The target is a YhbY family RNA-binding protein from Erysipelotrichia, possibly a single domain of it.

Target sequence: MLTPQQKKTLKSLASTSKLRYQIGKNDLTPSLILMLDKALVAHELIKIDVMKGCSLPIMEIALDIANDLNAELVHVIGRVIVLYRKNKNNPKIKI

Starting nanobody, numbered sequentially along the chain: QVQLQESGGGLVQPGGSLRLSCAASGSSFIPYAMGWYRQVPGKERELVATINVLGNTTFADSARGRFTISRGNAKNTVYLQMNNLKPEDTAVYYCWSRFYGSGRQETWGQGTQVTVSS

Co-folded model of the target and the binder:
Amino acid sequence: MLTPQQKKTLKSLASTSKLRYQIGKNDLTPSLILMLDKALVAHELIKIDVMKGCSLPIMEIALDIANDLNAELVHVIGRVIVLYRKNKNNPKIKI
Amino acid sequence: QVQLQESGGGLVQPGGSLRLSCAASGSSFIPYAMGWYRQVPGKERELVATINVLGNTTFADSARGRFTISRGNAKNTVYLQMNNLKPEDTAVYYCWSRFYGSGRQETWGQGTQVTVSS
């Protein structure tokens, strides 16, 4: 569970991060969730752009993928979802 | 349209075991998540266990430690191994799946009866 200060730190890091992934017109696919899982292992903090062609409401997507990935939902701004998941074996981000 | 077909239900004595199977058909698309719910007459359908494409699982407290869930290699089949069955486990067990396509979709099977009685 992230503290308010940890979330604030992660929001700041995400604002300057160039690590971006996309959910497009095919919505959430098994291959997309597998790719996001690998991204979280590698980077711990990722940004996901939900393209206008995606039919799903943003908060539904955010809650579903956070739960399915066992990740913390850090922030949602417009159509951008920010997820965090600590890699306990190889931590990348100090918070 | 994804269709779900359950099998493996039946009558078993307390302490016994059953293995439920469910196959998804009607589409070449792999379900995002699959699992099992159960329903006792007069009560609401309740979660038993789920598993997603990553292998992440969720269990109801009543099932944890006694039941295991797995997906077949092709990921369109889900299995529920139920051990140390108790009379309280008597219910209709429904296969469940979640997938995405023109929105978030859920599909249910027809149900298979599990009865735990002497």
């Amino acid at each position: 569970m992230l503290t308010p200060q940890q979330k604030k730190t992660l929001k700041s890091l995400a604002s300057t991060s160039k690590l971006r992934y996309q959910i497009g017109k095919n919505d959430l696919t098994p291959s997309l969730i597998l790719m996001l899982d690998k991204a979280l292992v590698a980077h711990e903090l990722i940004k996901i752009d939900v393209m206008k062609g995606c039919s799903l409401p943003i908060m539904e997507i955010a809650l579903d993928i956070a739960n399915d990935l066992n990740a913390e939902l850090v922030h949602v701004i417009g159509r951008v979802i920010v997820l965090y998941r600590k890699n306990k074996n190889n931590p990348k981000i100090k918070i | 349209q994804v269709q779900l077909q359950e099998s493996g239900g039946g009558l078993v004595q307390p302490g016994g075991s059953l293995r439920l199977s469910c196959a998804a058909s009607g589409s070449s698309f792999i379900p995002y998540a699959m699992g099992w719910y159960r329903q006792v007459p007069g009560k609401e359908r309740e979660l038993v266990a789920t598993i997603n494409v990553l292998g992440n699982t969720t269990f109801a407290d009543s099932a944890r430690g006694r039941f295991t869930i797995s997906r077949g290699n092709a990921k369109n089949t889900v299995y529920l191994q139920m051990n140390n069955l108790k009379p309280e486990d008597t219910a209709v067990y429904y296969c469940w799946s979640r997938f995405y396509g023109s929105g978030r979709q859920e599909t249910w099977g027809q149900g298979t009866q599990v009865t735990v009685s002497s």

All structures and binding outcomes here come from computation, and none has been measured.

## Binder position 54

What does L54H do to the starting design? This candidate is expected to be a much weaker binder. The binder's Leu54, in CDR2, rests against target Ile33, Leu34, Asp37 and Leu69, whereas histidine yields no reliable binding pose. A polar ring probably suits this largely hydrophobic patch poorly.

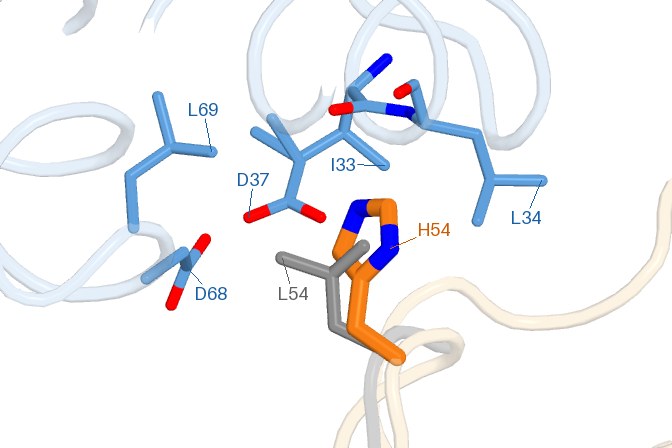
L54H overlaid on the earlier pose near target Ile33, Leu34 and Leu69, with the old side chain gray, the new orange and target residues blue. Throughout, dashed lines are the polar contacts of just the one model drawn; the text goes by what most predictions agree on, which may be fewer bonds.

## Edits across the CDRs

How do A33S, N52S, V53I and Y100W fare together? Much weaker binding is expected, with no dependable pose. In the starting binder, Ala33 makes no lasting contact, Asn52 hydrogen-bonds to the backbone of target Asp68, and Val53 meets target Pro30. Binder Tyr100 lies against target Leu28 and Leu56 and hydrogen-bonds to Asp64. The damage cannot be assigned to one edit.

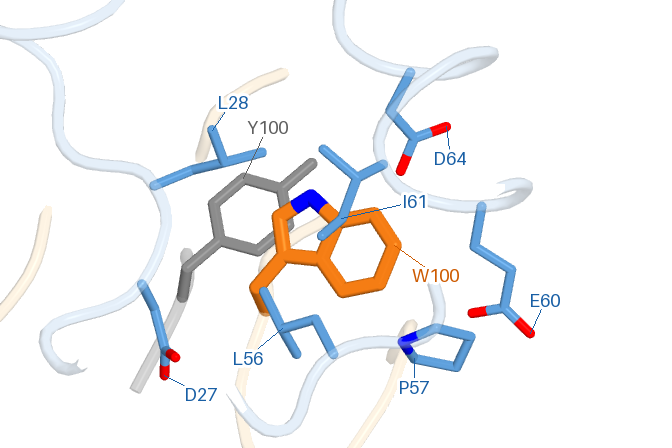
Y100W beside target Leu28, Leu56 and Asp64.

## Binder position 32

What happens with Y32I? The candidate is expected to be a much stronger binder and becomes the running best. In CDR1, Tyr32 touches target Thr29, Ile33 and Asp68, hydrogen-bonding to the last. Isoleucine gives up that bond and settles against Thr29 and Pro30. Binder Ile30, Val53 and Tyr100 also gain contacts with target Pro30, Ile33 and Asp27, respectively, suggesting that a compact hydrophobic side chain lets the loops fit more closely.

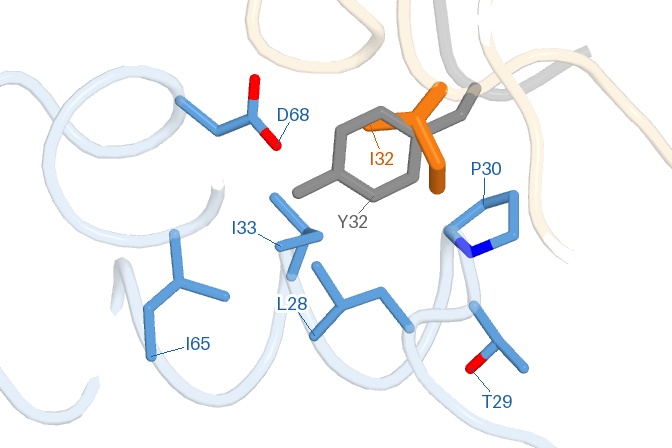
Y32I near target Thr29, Pro30, Ile33 and Asp68.

## Binder position 104

What comes of adding R104W? Expect a much weaker binder than the running best. Arg104, in CDR3, forms salt bridges with target Glu60 and Asp64, while tryptophan only grazes Asp64. Binder Tyr100 also loses its hydrogen bond to Asp64. This acidic surface seems to favor a positive charge.

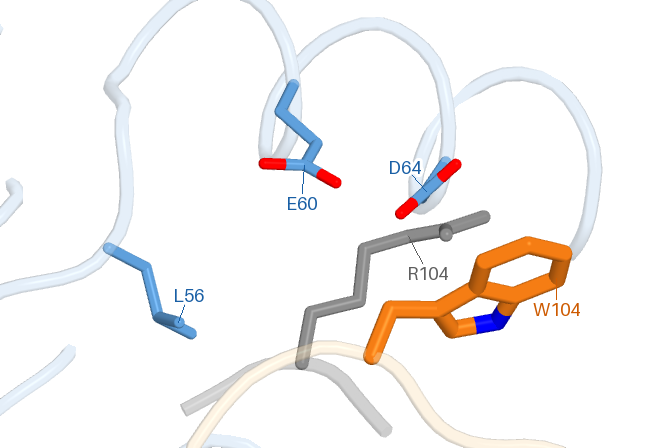
R104W beside target Glu60 and Asp64.

## Small polar residues and a phenylalanine

Where do I32S, N52T, N56S and Y100F lead? They are expected to give a much weaker binder, and no convincing pose emerges. The edits replace binder Ile32, both CDR2 asparagines that hydrogen-bond to the backbone of target Asp68, and the tyrosine that bonds to target Asp64. Their separate effects are unresolved.

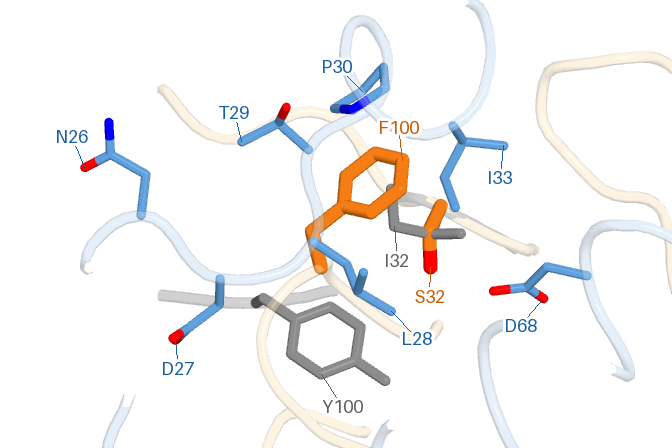
Y100F and I32S overlaid on the earlier pose near target Leu28, Thr29 and Pro30.

## CDR2 and CDR3 together

What about V53T, N56Y, Y100R and G103L? This candidate, too, is expected to bind much more weakly, and its placement is uncertain. Threonine adds polarity where binder Val53 meets target Pro30 and Ile33, and arginine puts a charge where binder Tyr100 meets target Leu28 and Leu56. Either could hurt, as could the added bulk at binder positions 56 and 103.

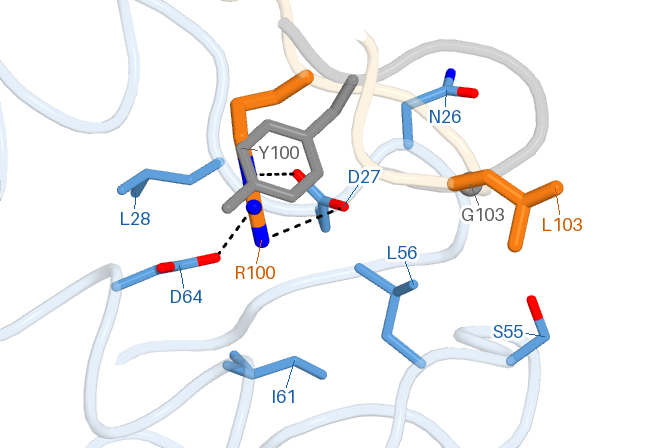
Y100R and G103L near target Asp27, Leu28, Leu56 and Asp64.

## Rings in CDR2, with other edits

How does the combination of I32S, L54Y, N56H and R104M perform? A much weaker binder is expected, without a trustworthy pose. Binder Ile32 and Leu54 lose their aliphatic side chains, Asn56 no longer offers its amide to target Asp68, and methionine cannot make Arg104's salt bridges. Any of these may contribute.

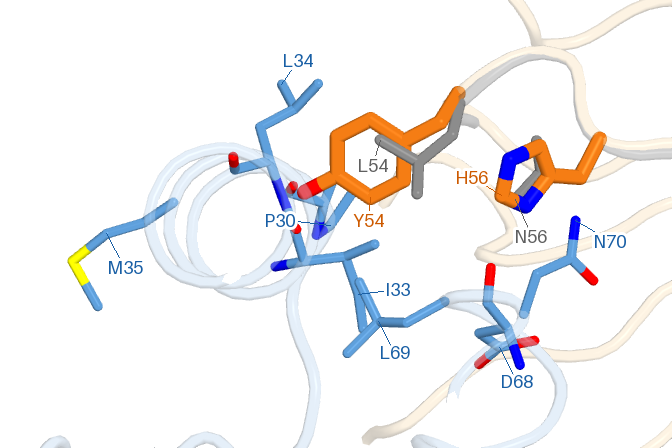
L54Y and N56H overlaid on the earlier pose near target Ile33, Leu34, Asp68 and Leu69.

## Serine at binder position 32

What does I32S do alone? It is expected to make a much weaker binder. Where isoleucine fits against target Thr29 and Pro30, serine merely brushes Asp68. The pose shifts, and binder Tyr100 trades target Asp27, Leu56 and Asp64 for Ile33 and Asp68. Isoleucine's advantage over tyrosine therefore seems to involve hydrophobic shape as well as smaller size.

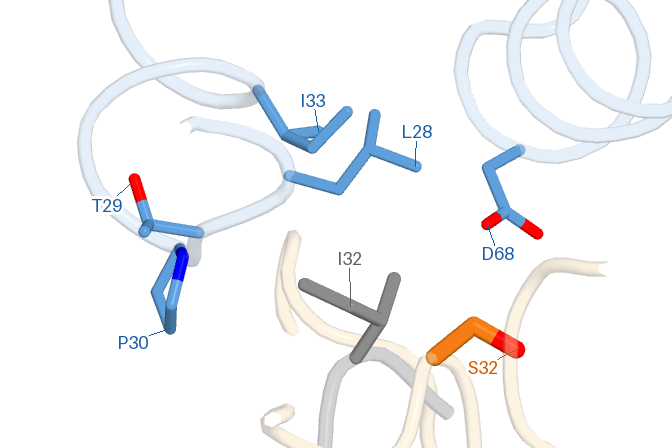
I32S near target Thr29, Pro30 and Asp68.

## Aliphatic side chains

What follows from I30V, L54I, Y100L and R104I? Binding is expected to be much weaker, and no pose is well supported. The first two edits subtly reshape side chains facing target Pro30 and the Leu34 patch. The others remove the groups that bond to target Asp64 and Glu60. Those polar losses are plausible causes, though neither is isolated here.

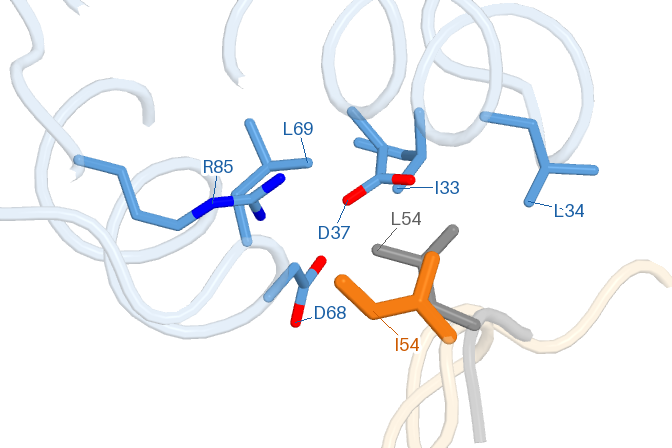
L54I beside target Ile33, Leu34, Asp37 and Leu69.

## Binder position 100

How does Y100N compare with the running best? It is expected to be a much weaker binder. Tyr100 spans target Asp27, Leu28 and Leu56 and hydrogen-bonds to Asp64, whereas asparagine keeps only a new bond to the backbone of Leu28. Binder Ile32 and Val53 lose contacts too. The short amide apparently cannot replace the ring's surface and reach.

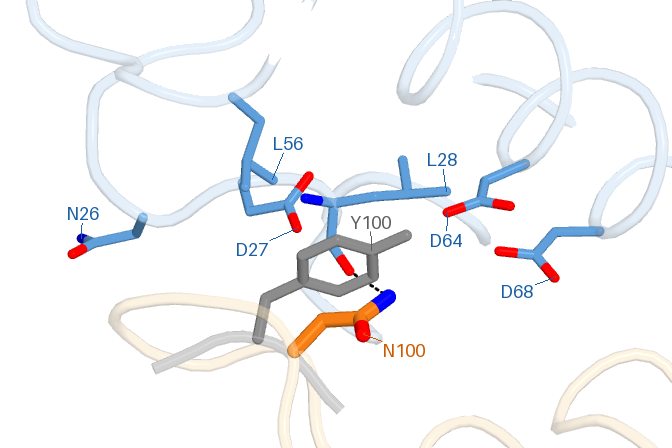
Y100N near target Asp27, Leu28, Leu56 and Asp64.

## Binder position 98

What is the effect of R98F? The expectation is a much weaker binder. Arg98, in CDR3, forms a salt bridge with target Asp68, but phenylalanine finds no stable partner. Binder Ile30 and Val53 also slip off target Pro30, so the charge pair may help position the other loops.

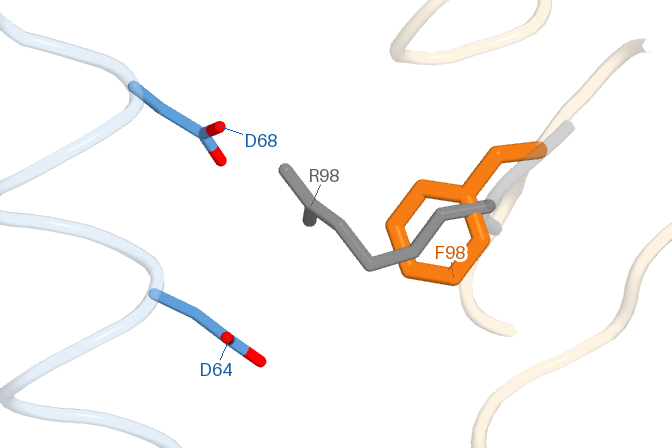
R98F beside target Asp64 and Asp68.

## Charges and leucines

What results from N56L, R98A, G103L and R104E? This candidate is expected to be a much weaker binder, with no credible pose. Both binder arginines lose their positive charge, and the new glutamate would face target Glu60 and Asp64. Repulsion is plausible, but the result says little about either leucine individually.

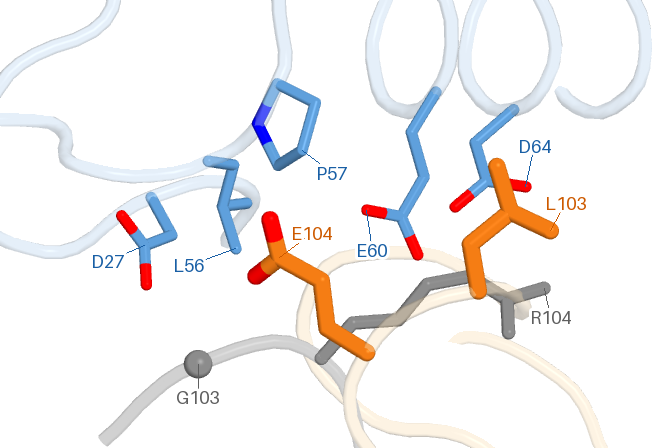
R104E and G103L overlaid on the earlier pose near target Leu56, Glu60 and Asp64.

## Glycine at binder position 54

What does L54G change? Much weaker binding is expected, and the pose becomes unreliable. Glycine has no side chain to cover target Ile33, Leu34 and Leu69. Together with the histidine result, this suggests that the patch needs leucine's nonpolar bulk.

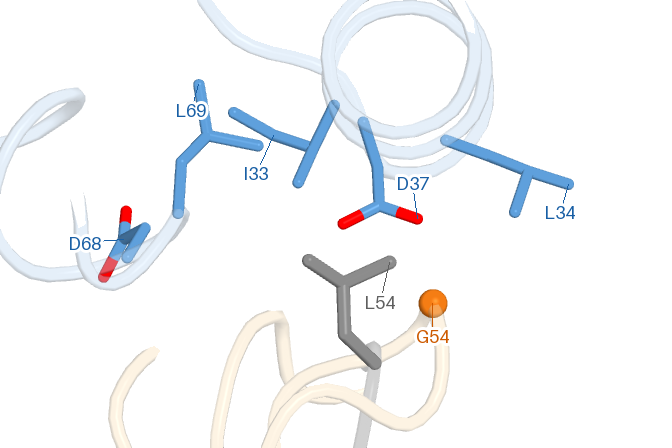
L54G near target Ile33, Leu34, Asp37 and Leu69.

## Edits in each loop

How do I30D, P31I, N56L and S102G fare? The candidate is expected to be a stronger binder and takes over as the running best. Binder Leu56 exchanges asparagine's hydrogen bond to target Asp68 for packing against Leu69 and Asn70. Binder Asp30 and Ile31 only skim target Pro30, and binder Gly102 lightly touches target Asp27 and Ser55. The backbone of binder Gly103 gains hydrogen bonds to those same residues, while Arg104 loses its salt bridge to target Glu60. The new packing and backbone bonds may outweigh the losses, but no single edit can take the credit.

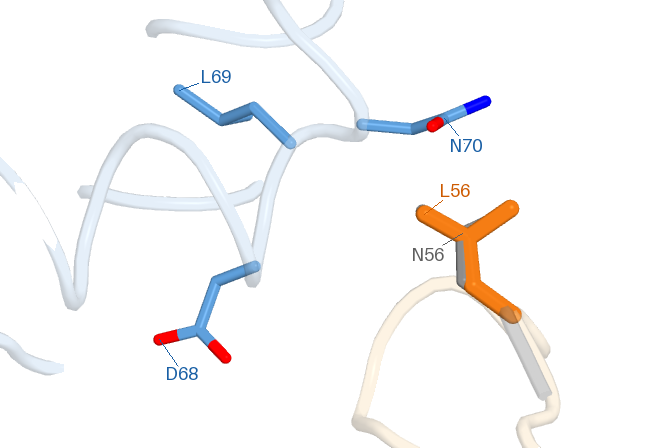
N56L beside target Asp68, Leu69 and Asn70.

## CDR1 and CDR3 together

What happens on adding F29N, Y100R, G102P and R104S? A much weaker binder is expected, and it has no clear pose. Binder Phe29 and Gly102 make only glancing contacts, but Tyr100 and Arg104 both engage target Asp64. Replacing them, or stiffening the loop with proline, could explain the decline.

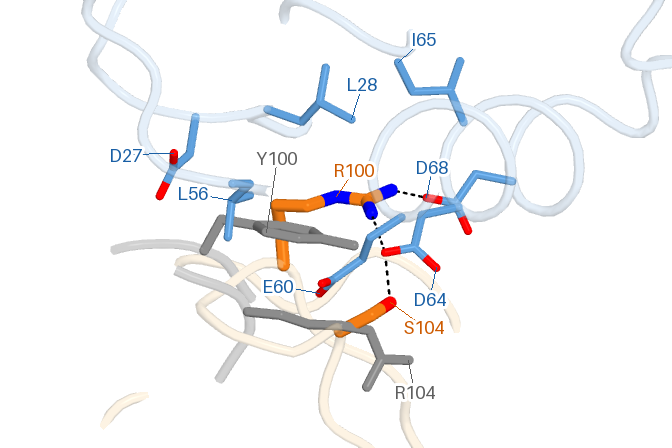
Y100R and R104S near target Leu28, Glu60 and Asp64.

## Binder position 103

What does G103V do? It is expected to be a much weaker binder than the running best. Gly103's backbone hydrogen-bonds to target Asp27 and Ser55, whereas valine holds no lasting contact. Binder Tyr100 also loses target Asp27, Leu56 and Asp64. A branched side chain probably disfavors the loop shape that glycine allows.

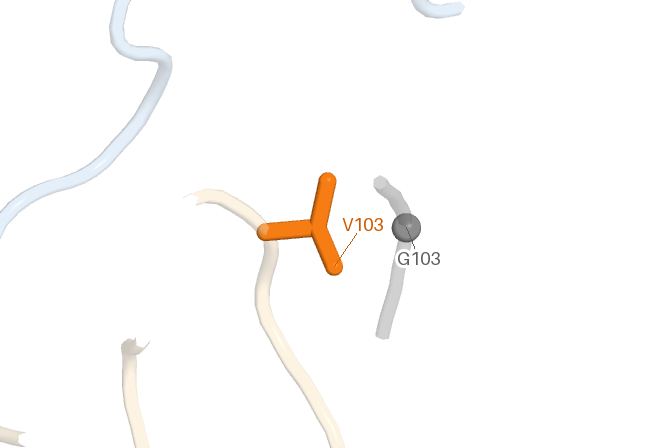
G103V, with the old binder overlaid on the new pose and no target residue close enough to draw.

## What the target wants

The best design carries Y32I plus I30D, P31I, N56L and S102G. It is expected to be a much stronger binder than the start, and its interface is predicted with confidence.

Final sequence: QVQLQESGGGLVQPGGSLRLSCAASGSSFDIIAMGWYRQVPGKERELVATINVLGLTTFADSARGRFTISRGNAKNTVYLQMNNLKPEDTAVYYCWSRFYGGGRQETWGQGTQVTVSS

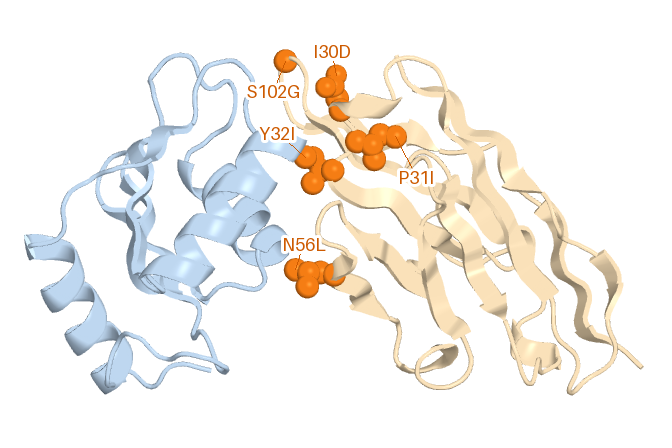
The final complex, with the target pale blue, the binder pale orange and side chains that differ from the start as orange spheres.

The predictions favor aliphatic side chains in CDR1 and CDR2: binder Ile32 against target Thr29 and Pro30, and binder Leu54 against target Ile33, Leu34 and Leu69. Binder Val53 and Leu56 extend this packing, and Asn52 bonds to the backbone of target Asp68, though none of these is tested alone.

In CDR3, they favor Arg98 and Arg104 opposite target Asp68 and Asp64, respectively. Binder Tyr100 supplies a ring for target Leu28 and Leu56 and a hydrogen bond to Asp64, while binder Gly103 brings its backbone up to target Asp27 and Ser55.

On the binder, they argue against tyrosine or serine at 32, histidine or glycine at 54, asparagine at 100, valine at 103, and neutral aromatic residues in place of either arginine.